# Interface mutations in a minibinder against a Zhouia STAS/SEC14 domain-containing protein

The starting design was a 63-residue minibinder that laid three helices against a STAS/SEC14 domain-containing protein from Zhouia. All structures and binding effects described here were computed, and none was measured.

Target sequence, possibly a single domain of the protein: MNEKYKYYYDPNTRILYRAHYGNISIEDIFESWNLAIKNNLIPKDVNGFILDYRDANLNVNLADHKKIIAYFDTREDQFGGKKFAVLVDTPKNTVVPFVIEHTPKHYILKTFTTEEAAIDWMLNNEYP

Starting design: NEEESEEEKKEREEVKKLLLEVYREAKKKGDKVKMELVKLLFKAFNGEDGQDEEDFKELLKLR

A model of the two together, with the target as the first chain:
């Protein structure tokens, strides 16, 4: 299998799912999102994103958290105010997403270990 | 020869400061789950995360 990413869009919830596999670098993150935008994989009315890293190794440096934030903040038309649920099940894969979660930005991100919890959070309008 | 650049050292210190701020706010609110999560993330940040994974997963479910 040569694919690092698999997309699934649920039109009922308007959640765009993306599963990740293998080692994922910051370049992989930017390239994959660039391609998603270029190929119109992100519906205009998307409610939010569930990004699953549980089968991957998130191989990013600490400084990369600022670069990741800037990538999405400069694309506010697509991502502003959107919820990103990040599925992680190791402390190592969680450090950078957790830092992003608590850093000011124009979108909302939270970490989870299960898809169910992420969906519940995504659909609950009480929390950003 | 350095293992870590000056930029990486600065970012490492900024992350430590952020984690400490999150911990302090959790303590003020009595959020013990977040306090323990931050402790486990701090261990992972320092390379000592393998034996705490089950505790980590359980803490994430609770928050």
């Amino acid at each position: 299998m040569n694919e690092k990413y698999k997309y699934y869009y649920d039109p009922n919830t308007r959640i765009l799912y993306r599963a990740h596999y293998g080692n994922i670098s910051i370049e992989d993150i930017f390239e994959s999102w660039n391609l998603a935008i270029k190929n119109n994989l992100i519906p205009k009315d998307v409610n939010g994103f569930i990004l699953d890293y549980r089968d991957a190794n998130l191989n990013v440096n600490l400084a990369d958290h600022k670069k990741i934030i800037a990538y999405f903040d400069t694309r506010e038309d697509q991502f502003g105010g959107k919820k990103f649920a990040v599925l992680v099940d190791t402390p190592k894969n969680t450090v950078v997403p957790f830092v992003i979660e608590h850093t000011p930005k124009h979108y909302i991100l939270k970490t989870f270990t299960t898809e169910e919890a992420a969906i519940d959070w995504m659909l609950n309008n009480e929390y950003p | 020869n350095e293992e870590e650049s000056e930029e990486e050292k600065k970012e490492r210190e900024e992350v430590k400061k952020l984690l400490l701020e999150v911990y302090r706010e959790a303590k003020k609110k009595g959020d013990k789950v977040k306090m323990e999560l931050v402790k486990l993330l701090f261990k992972a940040f320092n390379g000592e995360d393998g034996q705490d994974e089950e505790d980590f997963k359980e803490l994430l479910k609770l928050r």

In binder helix 1, E11 and V15 rested on target A63 and L62, and E14 formed a salt bridge with target K66. Binder L18, L19 and V22 covered a helical target patch made of F98, V99 and H102. Helix 2 brought V38 and L41 against target F98, A44 against P91, and F45 against L62. Helix 3 ran along target D89, T90, P91, T94 and T113, and the binder's terminal R63 paired with target E101.

Each variant carried mutations in the binder and was compared with the working design, meaning the best design up to that point.

## Variant 1: K57N

K57, in helix 3, lay against target D89 and T113. The K57N variant's predicted binding paralleled that of the working design, which was retained. N57 only grazed those residues, while binder F45 picked up target V95. The lysine's contacts apparently contributed little.

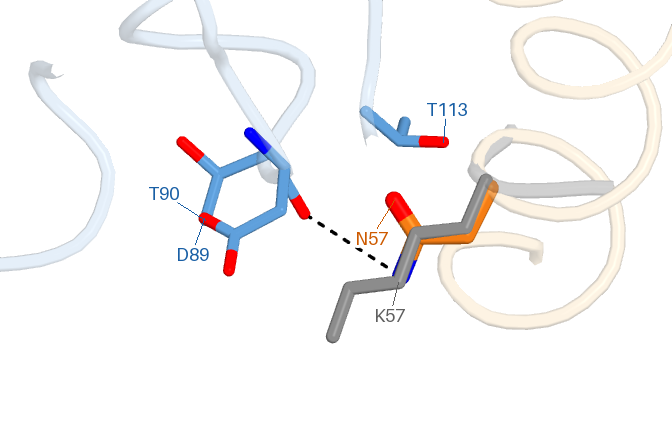
K57N beside target D89, T90 and T113, with the old side chain in gray, the new one in orange and target residues in blue. The close-ups each come from a single predicted structure, whose polar contacts are dashed; the text goes by what most predictions agree on, which may be fewer bonds.

## Variant 2: E11Y and F56E

E11, in helix 1, touched target A63, and F56, in helix 3, covered target D89, T90, P91 and T94. Relative to the working design, the pair made a poorer predicted binder and was dropped. The variant could not be placed reliably on the target. Replacing an aromatic ring with a carboxylate near acidic D89 was a plausible cause, although the bulkier Y11 could also have contributed.

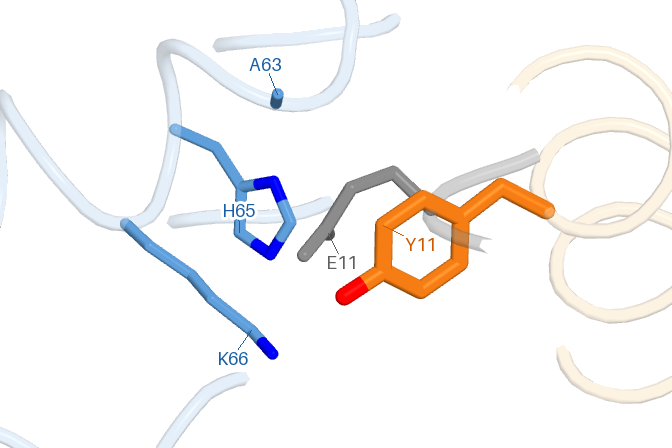
E11Y near target A63, H65 and K66, with the variant overlaid on the earlier design's pose.

## Variant 3: V22Y and L41W

V22, in helix 1, met target F98 and H102, while L41, in helix 2, sat on target T94, V95 and F98. Following these mutations, the target was expected to be bound worse than by the working design, and neither was kept. The binding geometry was uncertain. Two large rings may have overcrowded the space around F98, but their effects were not separated.

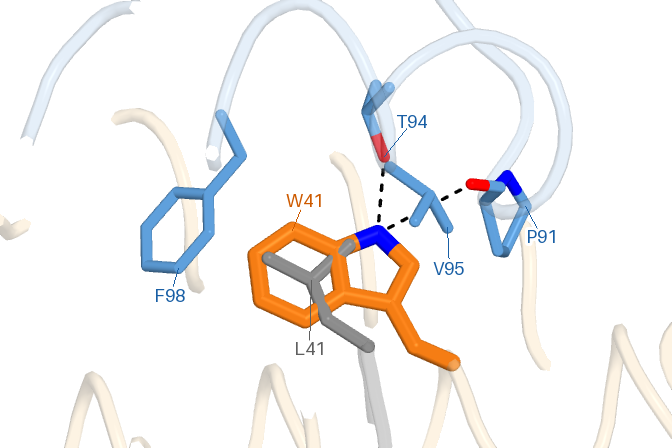
L41W with target P91, T94, V95 and F98.

## Variant 4: E14S and L60Q

E14 supplied the salt bridge to target K66, and L60, in helix 3, leaned on target T113. In the presence of both mutations, modelled binding appeared unaffected, and the working design stood. S14 scarcely reached K66. Q60 stayed on T113 and hydrogen-bonded to target T111, while binder K57 lost T113. Either the salt bridge mattered little or the new bond offset its loss.

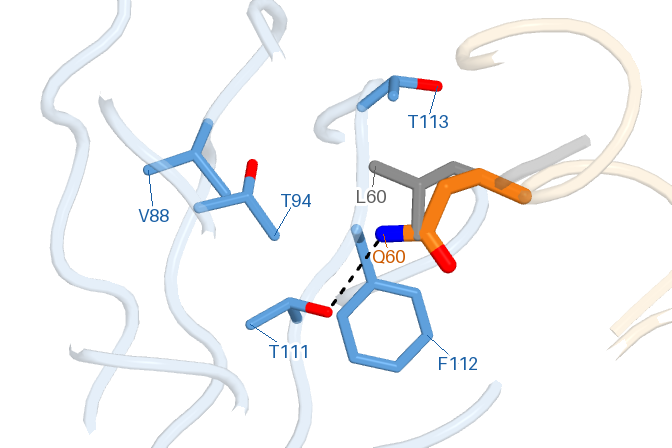
L60Q with target V88, T94, T111, F112 and T113.

## Variant 5: L60K and R63T

L60 touched target T113. R63 paired with target E101, hydrogen-bonded to T111 and lay against the similarly charged K110. The variant's computed binding matched that of the working design, and it was not adopted. K60 contacted T113 and hydrogen-bonded to T111, including its backbone. T63 only brushed K110, and binder K57 lost T113. The new lysine may have taken over part of the arginine's role.

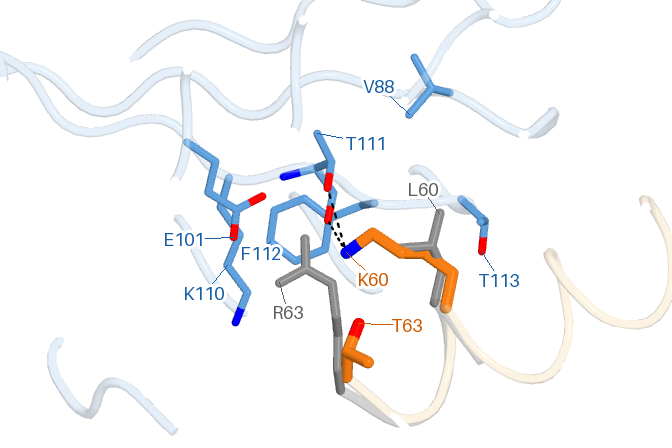
L60K and R63T with target E101, K110, T111 and T113.

## Variant 6: L60V

This mutation shortened L60, the leucine resting on target T113. Relative to the working design, L60V gave an equivalent predicted binder and was set aside. V60 still reached T113, although binder K57 lost that residue and binder R63 no longer leaned on target K110. A smaller nonpolar side chain seemed to do much the same job.

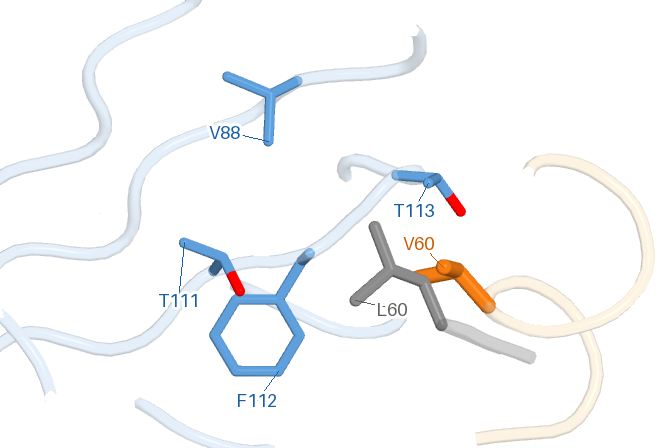
L60V with target V88, T111, F112 and T113.

## Variant 7: L18M and E53A

L18, in helix 1, contacted target V99, and E53, in helix 3, lay on target T90 and P91. Following the two mutations, the target was predicted to be bound about as well as by the working design, which remained in place. M18 kept V99 and extended to target H102, while A53 made no lasting contact. The changes may have been individually small or may have cancelled.

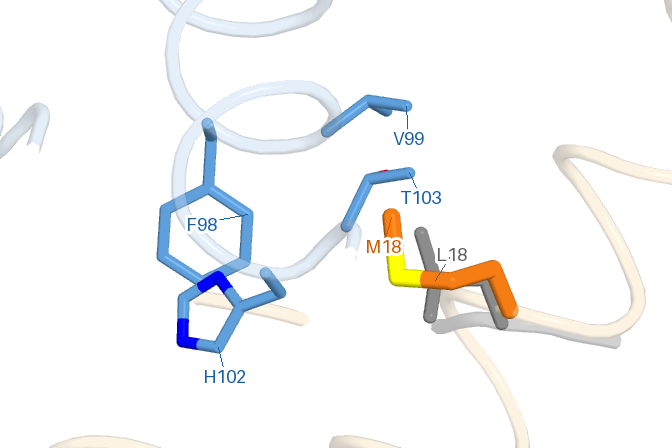
L18M with target F98, V99, H102 and T103.

## Variant 8: E53Q

E53Q removed the charge from the side chain lying on target T90 and P91. In its presence, computed binding appeared unchanged, and it was not kept. Q53 retained only P91, and binder L18 gained target H65. The negative charge seemed to matter little, even with target D89 nearby.

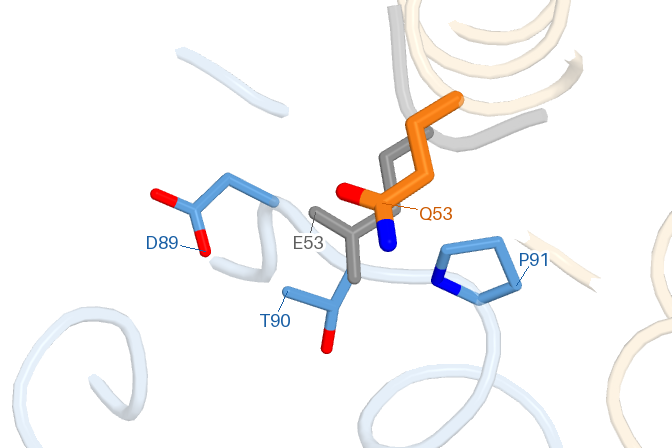
E53Q with target D89, T90 and P91.

## Variant 9: E53R and R63N

E53 touched target T90 and P91, while R63 engaged target E101, K110 and T111. The variant's predicted binding was level with that of the working design, so neither mutation was carried forward. R53 lay on T90, and N63 had no persistent partner on the target. The terminal salt bridge and hydrogen bonds looked dispensable, unless R53 compensated for them.

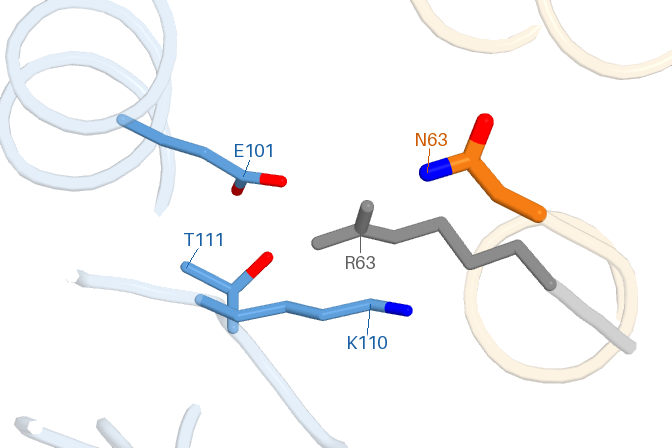
R63N with target E101, K110 and T111.

## Variant 10: D49S

D49, in the loop between helices 2 and 3, rested on target P91. D49S made the design an equivalent binder in the prediction, leaving the working design unchanged. S49 held no regular target contact, while binder L18 gained target H65 and binder L19 gained target V99. The loop contact was probably peripheral.

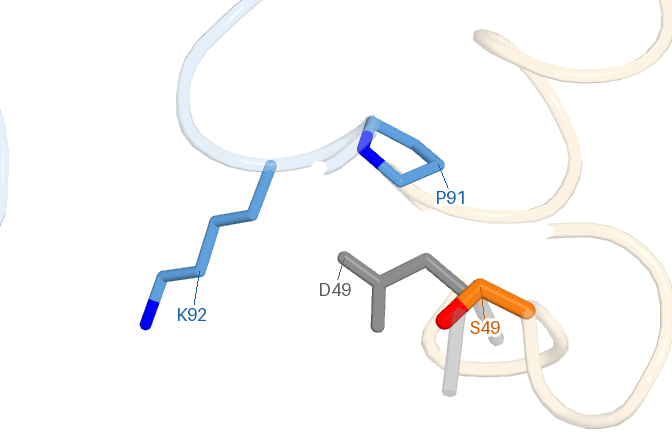
D49S with target P91 and K92.

## Variant 11: E53T

E53T put a short, branched side chain where glutamate had met target T90 and P91. Following this mutation, the target was expected to be bound about as well as before, and the working design stayed. T53 made only glancing contact with target D89, again suggesting that the glutamate's packing was not essential.

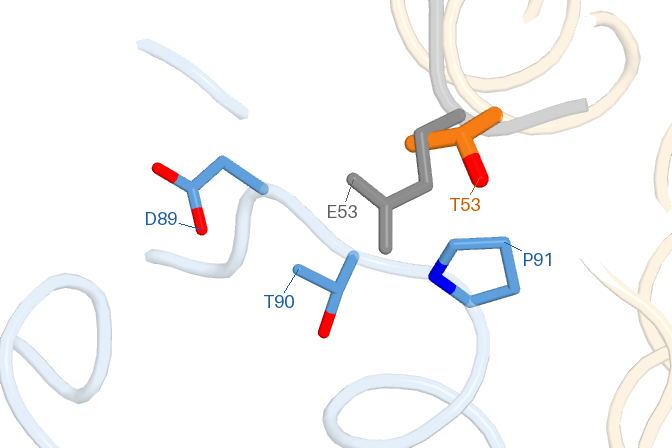
E53T with target D89, T90 and P91.

## Variant 12: E14D

E14D shortened the acidic side chain that paired with target K66. In its presence, predicted binding appeared unaffected, and E14 was retained. D14 kept the charge but no longer engaged the target consistently. Together with variant 4, this suggested that the salt bridge was worth little, as is common when water competes for surface charges.

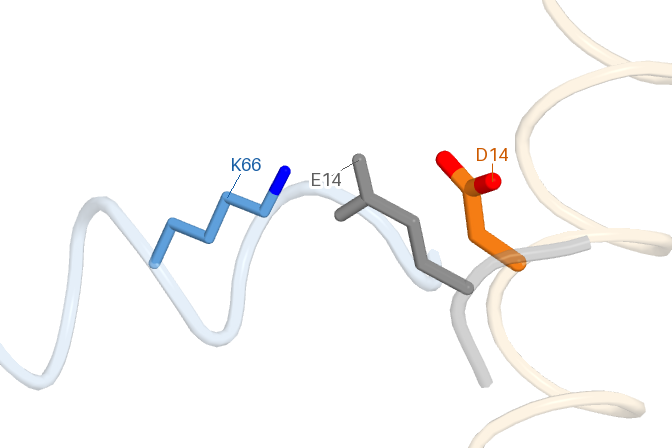
E14D with target K66.

## Variant 13: L18I and E53S

L18 sat on target V99, and E53 on target T90 and P91. The variant's predicted binding far outperformed that of the working design, and it became the new working design.

I18 still contacted V99, and S53 only skimmed target D89 and T90, so these contacts did not explain the size of the gain. Isoleucine branches closer to the backbone and may have fitted V99 better than leucine or methionine, or serine may have let helix 3 settle differently. Neither mutation was tested alone, so the credit belonged to the pair.

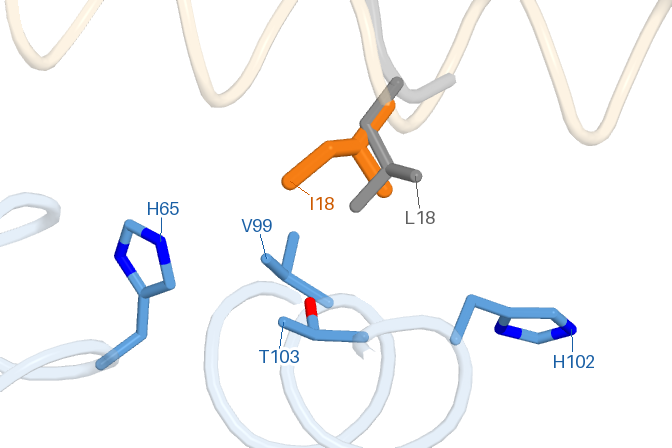
L18I with target H65, V99, H102 and T103.

## Variant 14: V22I and V38K

V22 touched target F98 and H102, and V38 met F98 from helix 2. Relative to the working design, these mutations made a far poorer predicted binder and were discarded. No dependable bound arrangement emerged. Burying a lysine's charge against F98 would be costly, and isoleucine may have crowded the same patch. As in variant 3, the cause could not be assigned to one position.

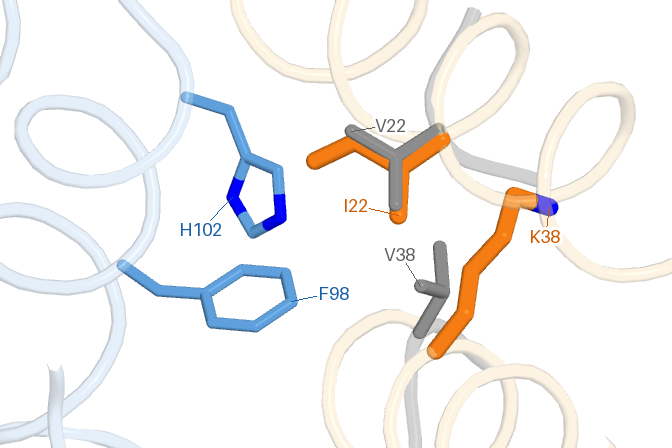
V22I and V38K with target F98 and H102.

## Variant 15: F56H

F56 spread its ring across target D89, T90, P91 and T94. Following F56H, the target was predicted to be bound far worse than by the working design, so phenylalanine stayed. H56 touched the same residues and added a hydrogen bond to T94. Binder L37 gained target F98, and binder L60 lost the contact it now had with target F112. The hydrogen bond probably did not repay the cost of removing water from a more polar ring.

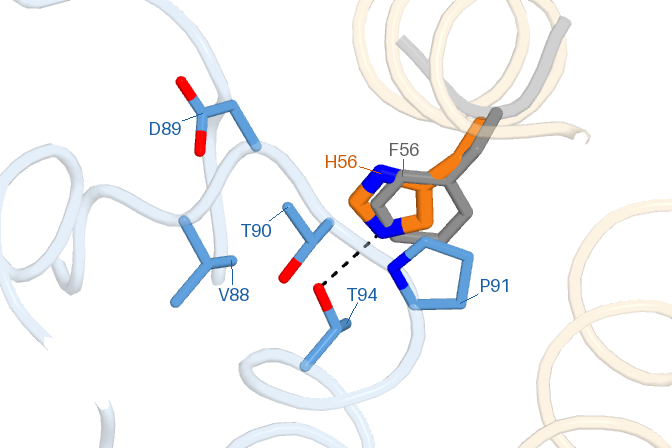
F56H with target V88, D89, T90, P91 and T94.

## Variant 16: F45V

F45, in helix 2, leaned on target L62. In the presence of F45V, modelled binding appeared enhanced, and the mutation joined L18I and E53S in the working design. V45 contacted target V95 instead, and binder E11 lost a contact with target K66. The compact valine may have let helix 2 sit more comfortably against the nonpolar face of the target helix.

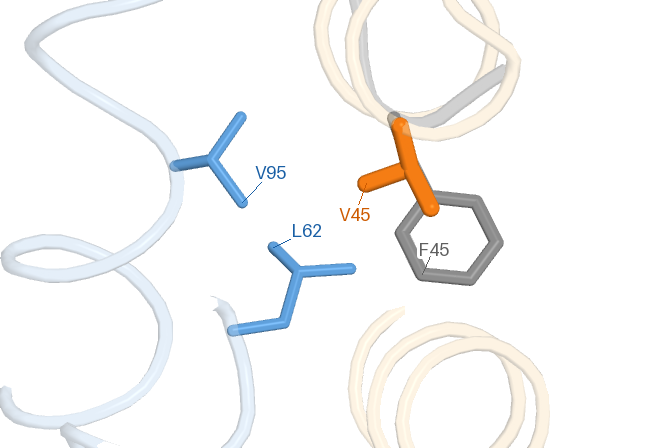
F45V with target L62 and V95.

## Variant 17: L60M

In the working design, L60 touched target F112 and T113. The L60M variant's computed binding outperformed that design's, and the mutation was carried forward. M60 kept both partners and also lay along target T111. A long, flexible, nonpolar side chain plausibly followed this strand without burying a polar tip. Glutamine, lysine and valine had brought no gain, though all were tried in the starting design and the first two alongside other mutations.

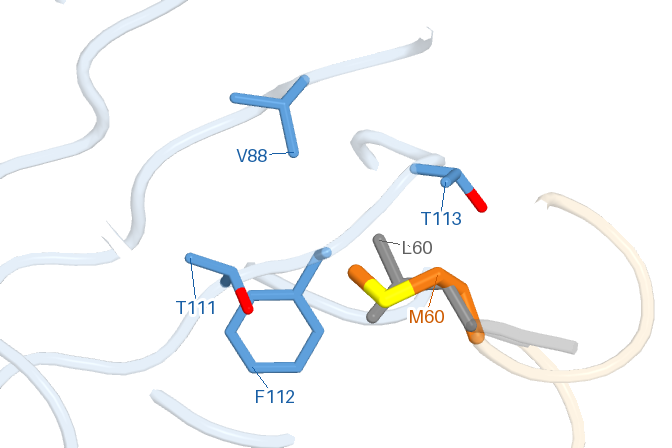
L60M with target V88, T111, F112 and T113.

## Variant 18: E13L and F56H

E13, in helix 1, had no sustained target contact, whereas F56 now reached target T113 as well as D89, T90, P91 and T94. Relative to the working design, the pair made a poorer predicted binder and was rejected. L13 also stayed off the target. H56 hydrogen-bonded to T94 but lost T113. Given variant 15, the histidine was the likelier cause.

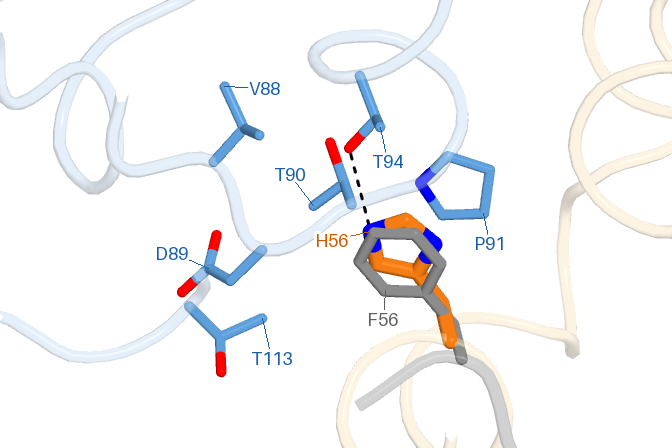
F56H in the double mutant, with target D89, T90, P91, T94 and T113.

## Variant 19: F56H

Here F56, resting on target D89, T90, P91, T94 and T113, was mutated with E13 left intact. Following F56H alone, the target was expected to be bound worse than by the working design, and the mutation was not kept. H56 again bonded to T94 and gave up T113. Histidine was thus enough to weaken predicted binding without E13L, consistent with this site preferring a nonpolar ring.

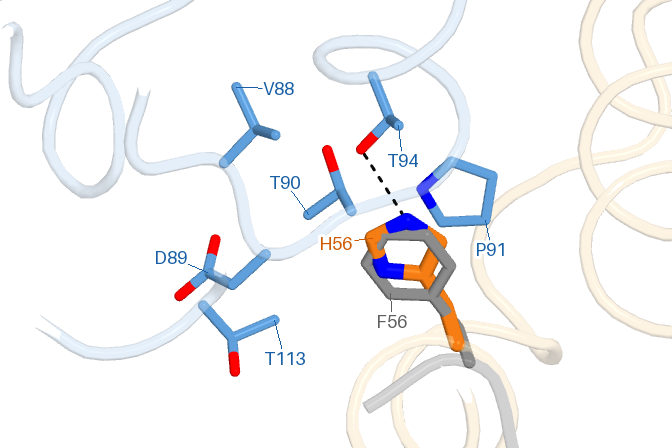
F56H alone, with target D89, T90, P91, T94 and T113.

## The design with L18I, F45V, E53S and L60M

The best design overall was variant 17. It was predicted to bind far better than the starting design, and its interface was modelled with confidence.

Final sequence: NEEESEEEKKEREEVKKILLEVYREAKKKGDKVKMELVKLLFKAVNGEDGQDSEDFKELMKLR

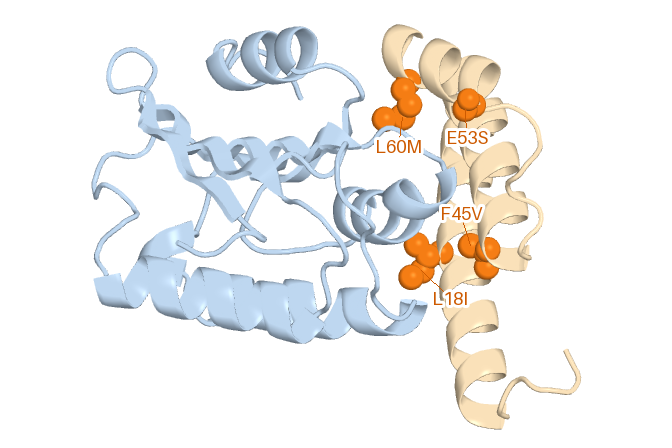
The whole final complex, with the target in pale blue, the binder in pale orange and the side chains changed by L18I, F45V, E53S and L60M as orange spheres.

## What this target wants from a binder

The predictions favored modestly sized nonpolar side chains over the target helix carrying V95, F98 and V99. Binder L19, V22, L37, V38 and L41 surrounded F98, with I18 on V99 and V45 on V95. Valine was preferred to phenylalanine at position 45, while isoleucine at 18 was supported only together with serine at 53.

On binder helix 3, the predictions favored phenylalanine at 56, across target D89, T90, P91, T94 and T113, and methionine at 60, along target T111, F112 and T113. The charged binder residues at 14, 49, 57 and 63 were replaceable with little predicted effect, so the interface seemed to rest more on nonpolar fit than on salt bridges.

The clearest thing to avoid was a polar replacement for binder F56, even one that added a hydrogen bond. The predictions also disfavored added bulk or charge around target F98, although that evidence came only from paired mutations.